Student: What is the target, and where is its site?

Tutor: It is MobC, a plasmid mobilization relaxosome protein from Mucilaginibacter. The site is a long, largely hydrophobic helical surface in the latter half of the sequence.

Student: Here is the target: MGRKKAAKPNEMLTEIIMLRVTKATYDKLENIRSKSDCRTIPEVARRIINLEKIIFFNKDASMDAPMEILISIQKELKAIGVNINQVTRNFNSMTGERQRWYQIKRAAQYYSQVDTKVSLLLTMISQLAKKWLQK

And here is the starting minibinder, 77 residues with two helices: HDDDDEEVDELMAKIIKEMDKKIMLLKLALEMLKEQKKKVTDKEERKLIELLVKVLKEVLKEFMKFKKFLERLLKSI

Predicted complex (target, then binder):
């Protein structure tokens, strides 16, 4: 007896559903697949059935949509961090209350940008947690 | 003049409070991801979880650093 095939007990795909669709429906699913993070038409169908958001990217790799979003968030957070460092240096070199007000307004703007990315990240994690609970 | 300083202080305190809420949520999410990492056997899912953990740690670090900056602004009055 050779080694058994690797089991994937936390894979969500343990059941098979077989159905026929019209050509129009098939073409719709293929169009979505080609423009999205989904690799196969069944994957598109599963996300639609589960009422999950399909993320449209220009890349094609496994688990690609969440990873592409994370890489983008990481890149944007690094850029925002550079801007915060500039605000900090400008604040340290400035005198007067009006200059302090200016830096506070800039800091609030940078906070808003970071908060938007944090909300996106938490939404992604919530979606992944829902997927894990379905197993 | 004194009213302006109090408006700024209230704005900064509100932002810091919102940041504390997000930091708490991020820490909870990080702990959940660490637990899921122990359960996962799929190689691609593990890579995603590891990247998520890395990104959350970086976000937490930057948020806490930014919060410290805002707290210094509040104390500079």
């Amino acid at each position: 007896m050779g080694r058994k095939k690797a089991a994937k007990p936390n894979e969500m795909l343990t059941e098979i559903i077989m159905l026929r669709v019209t050509k129009a429906t098939y073409d719709k699913l293929e169009n979505i697949r080609s423009k999205s993070d989904c690799r196969t038409i069944p994957e598109v169908a599963r996300r639609i059935i589960n009422l999950e958001k399909i993320i449209f990217f220009n890349k094609d790799a496994s688990m690609d949509a969440p990873m592409e979003i994370l890489i983008s968030i990481q890149k944007e957070l690094k850029a925002i961090g550079v801007n915060i460092n500039q605000v900090t240096r400008n604040f340290n070199s400035m005198t007067g209350e009006r200059q302090r007000w200016y830096q506070i307004k800039r800091a609030a703007q940078y906070y808003s940008q970071v908060d938007t990315k944090v909300s996106l990240l938490l939404t992604m994690i919530s979606q992944l947690a829902k997927k894990w609970l379905q197993k | 003049h004194d009213d302006d300083d109090e408006e700024v202080d209230e704005l900064m305190a509100k932002i810091i409070k919102e940041m504390d809420k997000k930091i708490m949520l991020l820490k909870l999410a990080l702990e959940m991801l660490k637990e899921q990492k122990k359960k996962v056997t799929d190689k691609e899912e593990r890579k995603l979880i590891e990247l998520l953990v890395k990104v959350l740690k970086e976000v937490l670090k930057e948020f806490m650093k930014f919060k410290k900056f805002l707290e210094r602004l509040l104390k500079s009055i």

What does the evidence rest on?

Tutor: Every structure and effect on binding here comes from computation, not experiment. Each design mutates the reference, the best binder so far.

Student: Can T41N/E44T out-bind the starting reference?

Tutor: No, it is predicted to tie. Binder position 41, in a loop, makes no lasting contact either way. T44, on helix 2, rests against target M63, which E44 only grazed, but this brings no evident gain.

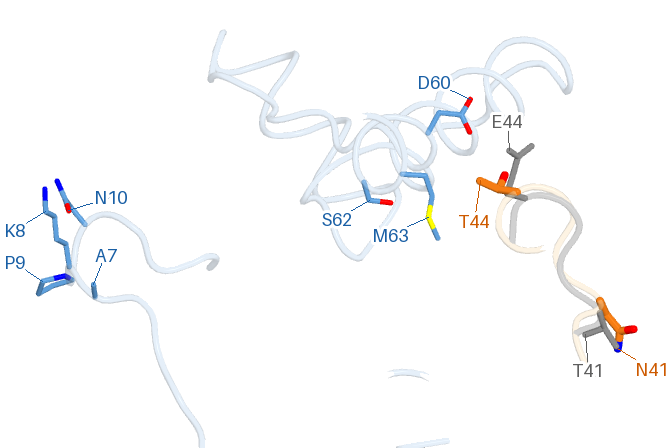
T41N/E44T near target D60, S62 and M63, with old side chains gray, new ones orange and target residues blue. These views use one predicted model apiece and draw its polar contacts as dashes; the text follows the consensus of the predictions, so the two can differ.

Student: Which direction does affinity move with K22F?

Tutor: Sharply downward, in the prediction. K22, on binder helix 1, forms a salt bridge with target D115. Phenylalanine cannot pair with that charge, which may explain the loss, though the variant has no reliable pose to inspect.

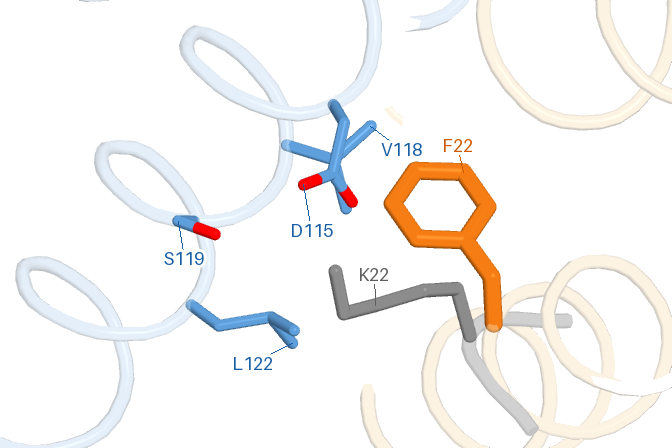
K22F laid onto the earlier pose, beside target D115, V118, S119 and L122.

Student: What does L73V do to binding?

Tutor: It strengthens predicted binding and becomes the reference. Near the end of helix 2, valine touches target F91 and I104, just as leucine did. Binder F69 also gains target A107, and binder D5 no longer sits near the like-charged target E97. Perhaps the shorter side chain lets this end settle better.

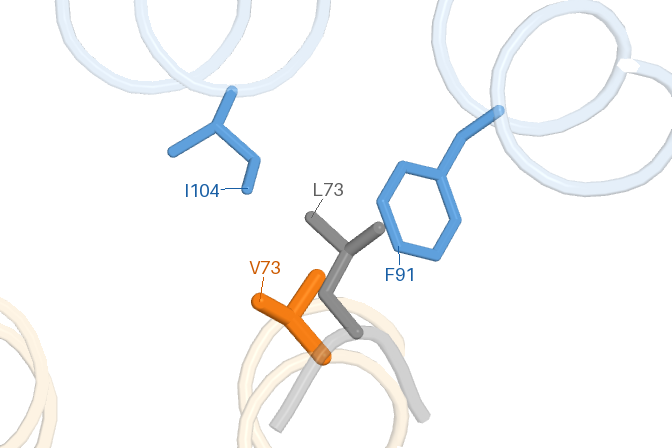
L73V with target F91 and I104.

Student: Can I order M19V without worrying about losing binding?

Tutor: Yes, binding is expected to hold steady, though the reference stays. On helix 1, valine gives up methionine's contact with target Y111, and binder L26 loses target V118 and L122. Those contacts seem dispensable here.

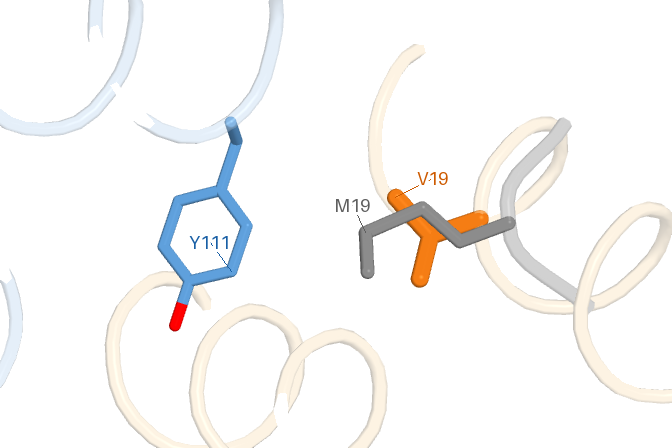
M19V beside target Y111.

Student: In which direction does K22F push binding now that V73 is present?

Tutor: Steeply downward again, by prediction, and with no trustworthy pose. V73 apparently cannot compensate for replacing the salt bridge to target D115 with a bulky, uncharged ring.

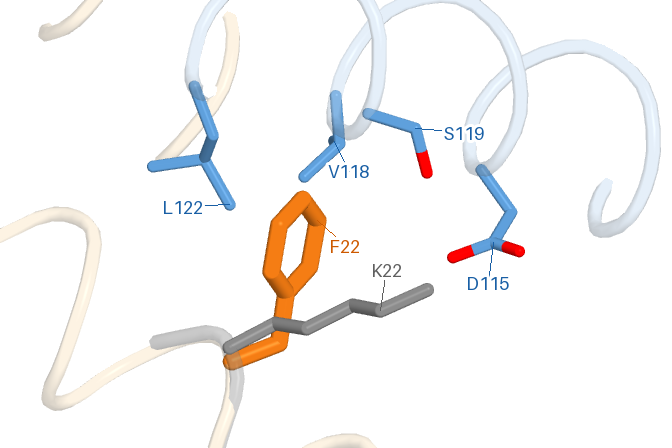
K22F superimposed on the reference pose, near target D115, V118, S119 and L122.

Student: Can K22R/K65H out-bind the reference?

Tutor: No, the prediction is a tie. Arginine preserves the bridge to target D115 and adds a hydrogen bond to target S119. On helix 2, histidine only brushes target N85, to which K65 hydrogen-bonded. The effects could cancel, but the result fits a preference for positive charge at 22.

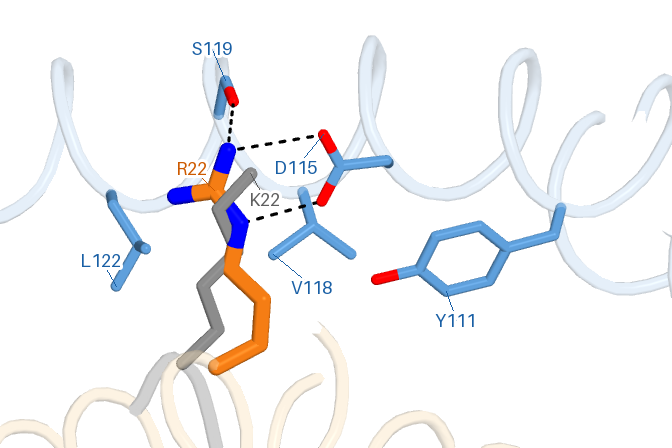
K22R among target Y111, D115, V118, S119 and L122.

Student: Which direction does affinity move with M19F/F69Y?

Tutor: Far downward, as modelled, leaving no dependable pose. Binder M19 lay against target Y111, and binder F69 against target V87, T88, F91 and A107. Burying tyrosine's hydroxyl could be costly, or the new ring at 19 could crowd the interface; this pair cannot tell us which.

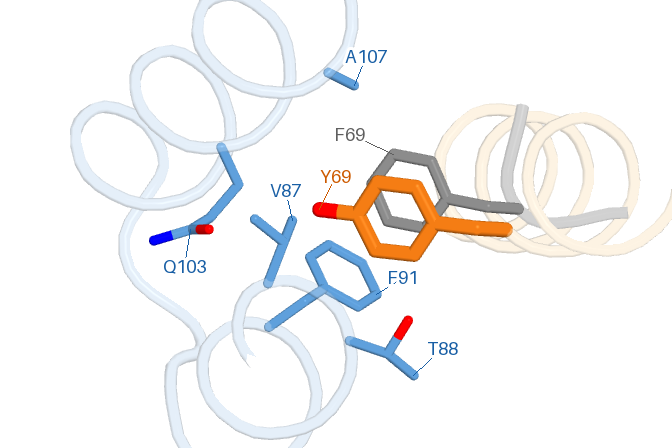
F69Y with target V87, T88, F91, Q103 and A107.

Student: What does E58M do to binding?

Tutor: Predicted binding strengthens, making this the reference. Midway along helix 2, glutamate touched and hydrogen-bonded to target Q74. Methionine loses that bond but lies across target Q74, L77 and K78. Covering the leucine and the greasy stems of its neighbors probably outweighs one polar bond.

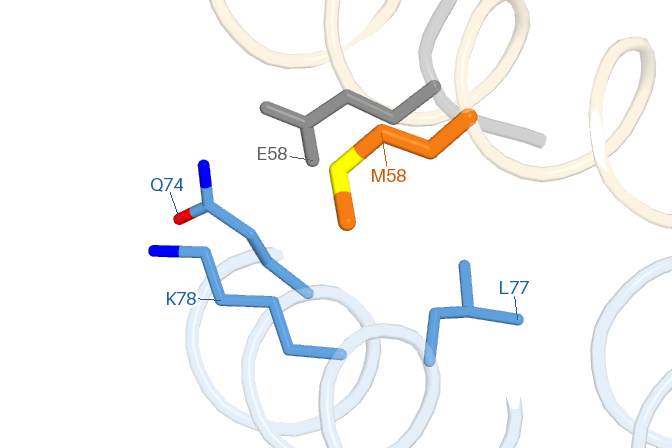
E58M against target Q74, L77 and K78.

Student: Can I order Q36R/E45L without risking binding?

Tutor: Yes, predicted binding holds, and the reference is unchanged. R36, on helix 1, leans on target W132 as glutamine did. L45, on helix 2, loses glutamate's hydrogen bond to W132 and its contact with target M63, only skimming W132 and target L128. This end seems tolerant.

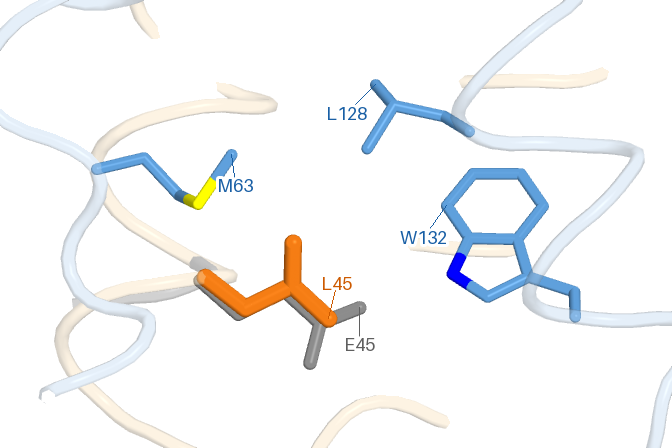
E45L near target M63, L128 and W132.

Student: In which direction does L51F/F63A push binding?

Tutor: Strongly downward, in the model. Both sit on helix 2. F51 keeps leucine's contacts with target M67 and L70 and adds I71 and Q74. A63 loses all of phenylalanine's contacts with target Y111, V114, D115 and V118. I suspect a cavity there, although F51 could also be too bulky.

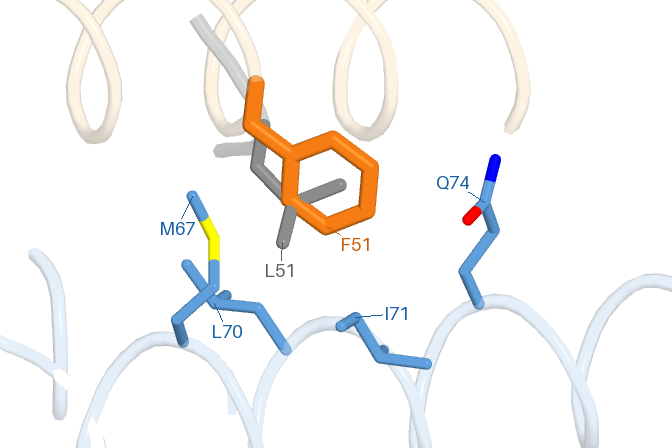
L51F with target M67, L70, I71 and Q74.

Student: Can Q36M/F63W out-bind the reference?

Tutor: No, it is predicted to fall short. M36 adds target L128 and A129 to its W132 contact, and W63 touches the same target residues as F63. However, binder L33 loses W132 and binder F66 loses target A108. The extra bulk may displace neighbors, but neither mutation is isolated.

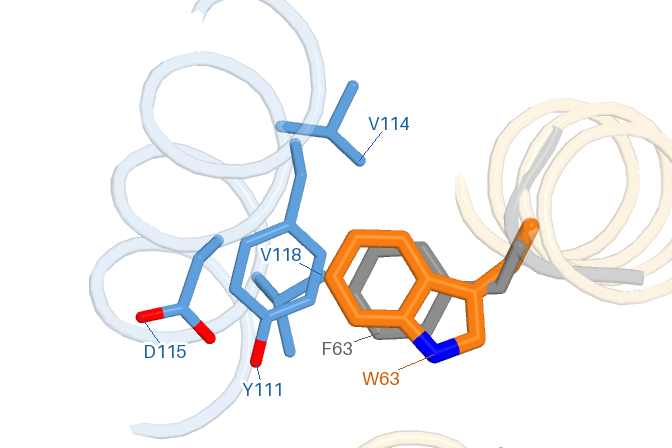
F63W against target Y111, V114, D115 and V118.

Student: Which direction does affinity move with E44P/E62N?

Tutor: Upward, by prediction, so both enter the reference. E62 only grazed target G81 and I84, whereas N62 contacts I84 and hydrogen-bonds to the backbone of target L77. P44 lightly meets target D60 and M63, where E44 had no stable contact. A neutral amide plausibly suits the nonpolar groove, and proline may suit the start of helix 2; either could contribute.

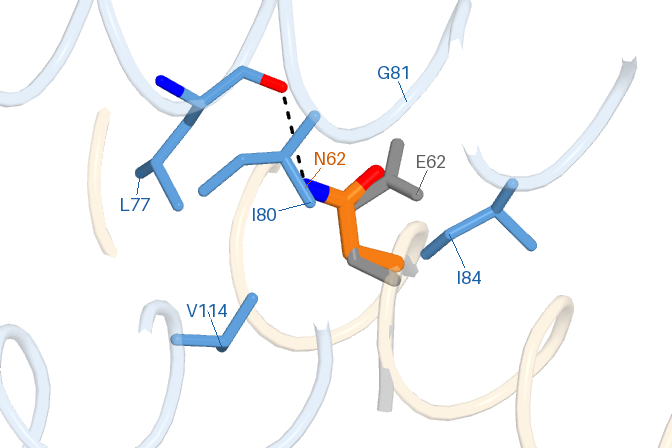
E62N among target L77, I80, G81, I84 and V114.

Student: What does F63L/L70F do to binding?

Tutor: It strengthens binding in the model, and the pair is carried forward. L63 keeps target Y111 and V114 but releases V118. Two turns along helix 2, binder F70 reaches target A107 and Y111, where leucine made no lasting contact. Moving the ring may fill the groove better, though the credit cannot be divided.

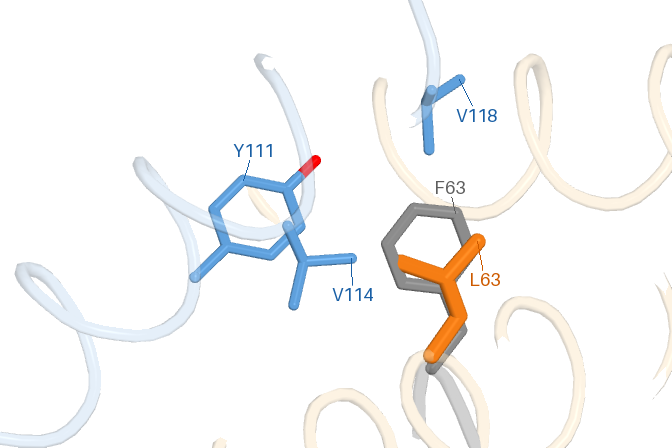
F63L beside target Y111, V114 and V118.

Student: Can I order E45M without losing binding?

Tutor: Yes, binding is expected to stay level, so the reference stands. Methionine trades the hydrogen bond to target W132 for nonpolar contact with that ring and target L128. As the design with leucine suggested, the bond appears replaceable.

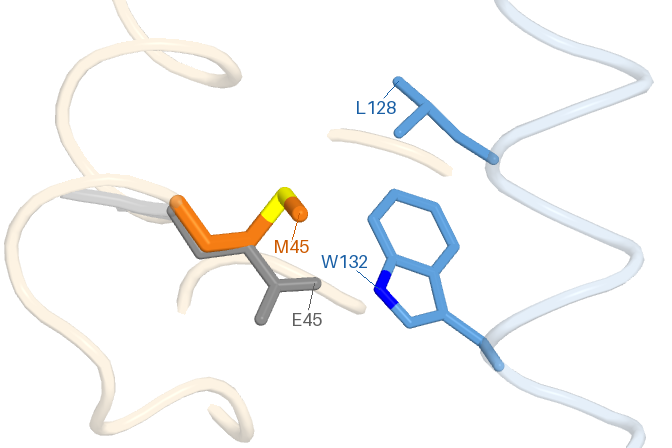
E45M with target L128 and W132.

Student: In which direction does V73E push binding?

Tutor: Downward, as computed. Glutamate still touches target F91 and I104 and even forms a salt bridge with target R100. But binder F69, F70 and R72 each lose a contact. Placing a charge against hydrophobic residues probably costs more than the bridge returns.

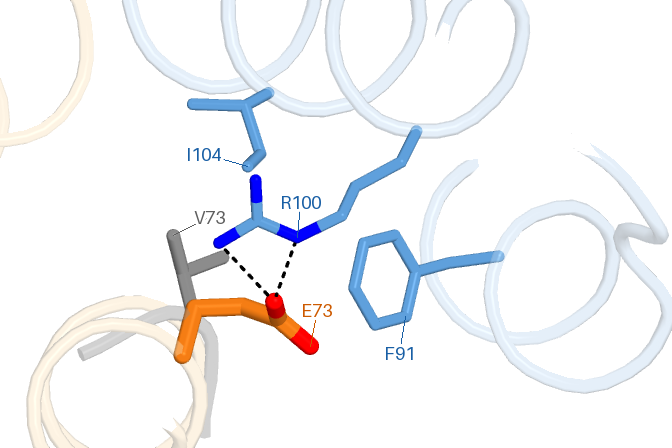
V73E with target F91, R100 and I104.

Student: Can F69W out-bind the reference?

Tutor: No, predicted binding falls far short. Tryptophan keeps target T88, F91, I104 and A107 but loses I84 and V87. Farther along the binder, M58 loses target Q74, while V59 and N62 lose their hold on target L77. The larger ring may pry helix 2 away, consistent with the loss in the design containing F69Y.

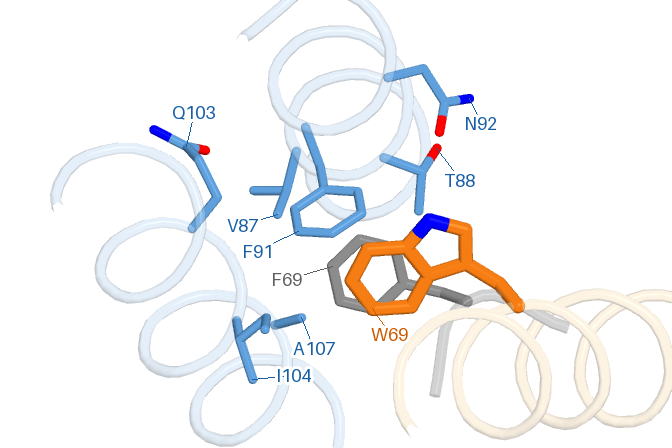
F69W among target V87, T88, F91, I104 and A107.

Student: Which design is best overall?

Tutor: The one carrying E44P/E58M/E62N/F63L/L70F/L73V, which has a confidently modelled interface and far better predicted binding than the start: HDDDDEEVDELMAKIIKEMDKKIMLLKLALEMLKEQKKKVTDKPERKLIELLVKVLKMVLKNLMKFKKFFERVLKSI

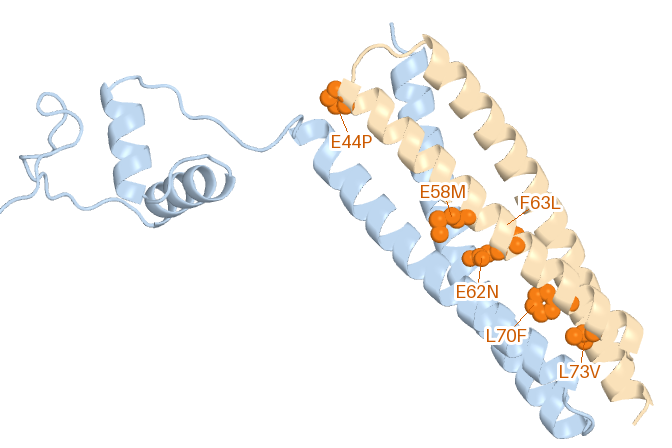
The final complex, target pale blue and binder pale orange, with side chains that differ from the start as orange spheres.

Student: So what does this target want from a binder?

Tutor: The predictions favor a long hydrophobic face on helix 2. Binder L48, L51, L52, V55, L56, V59 and F66 supply much of it, though none was mutated alone. They favor methionine at 58 across target L77, phenylalanine at 69 by target F91, and compact valine at 73. Leucine at 63 with phenylalanine at 70 is favored as a pair, as is proline at 44 with asparagine at 62. On helix 1, they favor a positive residue at 22 facing target D115.

Binder positions 41 and 45 look permissive, and 19 accepts valine. The predictions argue against phenylalanine at 22, tryptophan at 69 and glutamate at 73. Less certainly, since each came with another mutation, they discourage tyrosine at 69 and alanine or tryptophan at 63.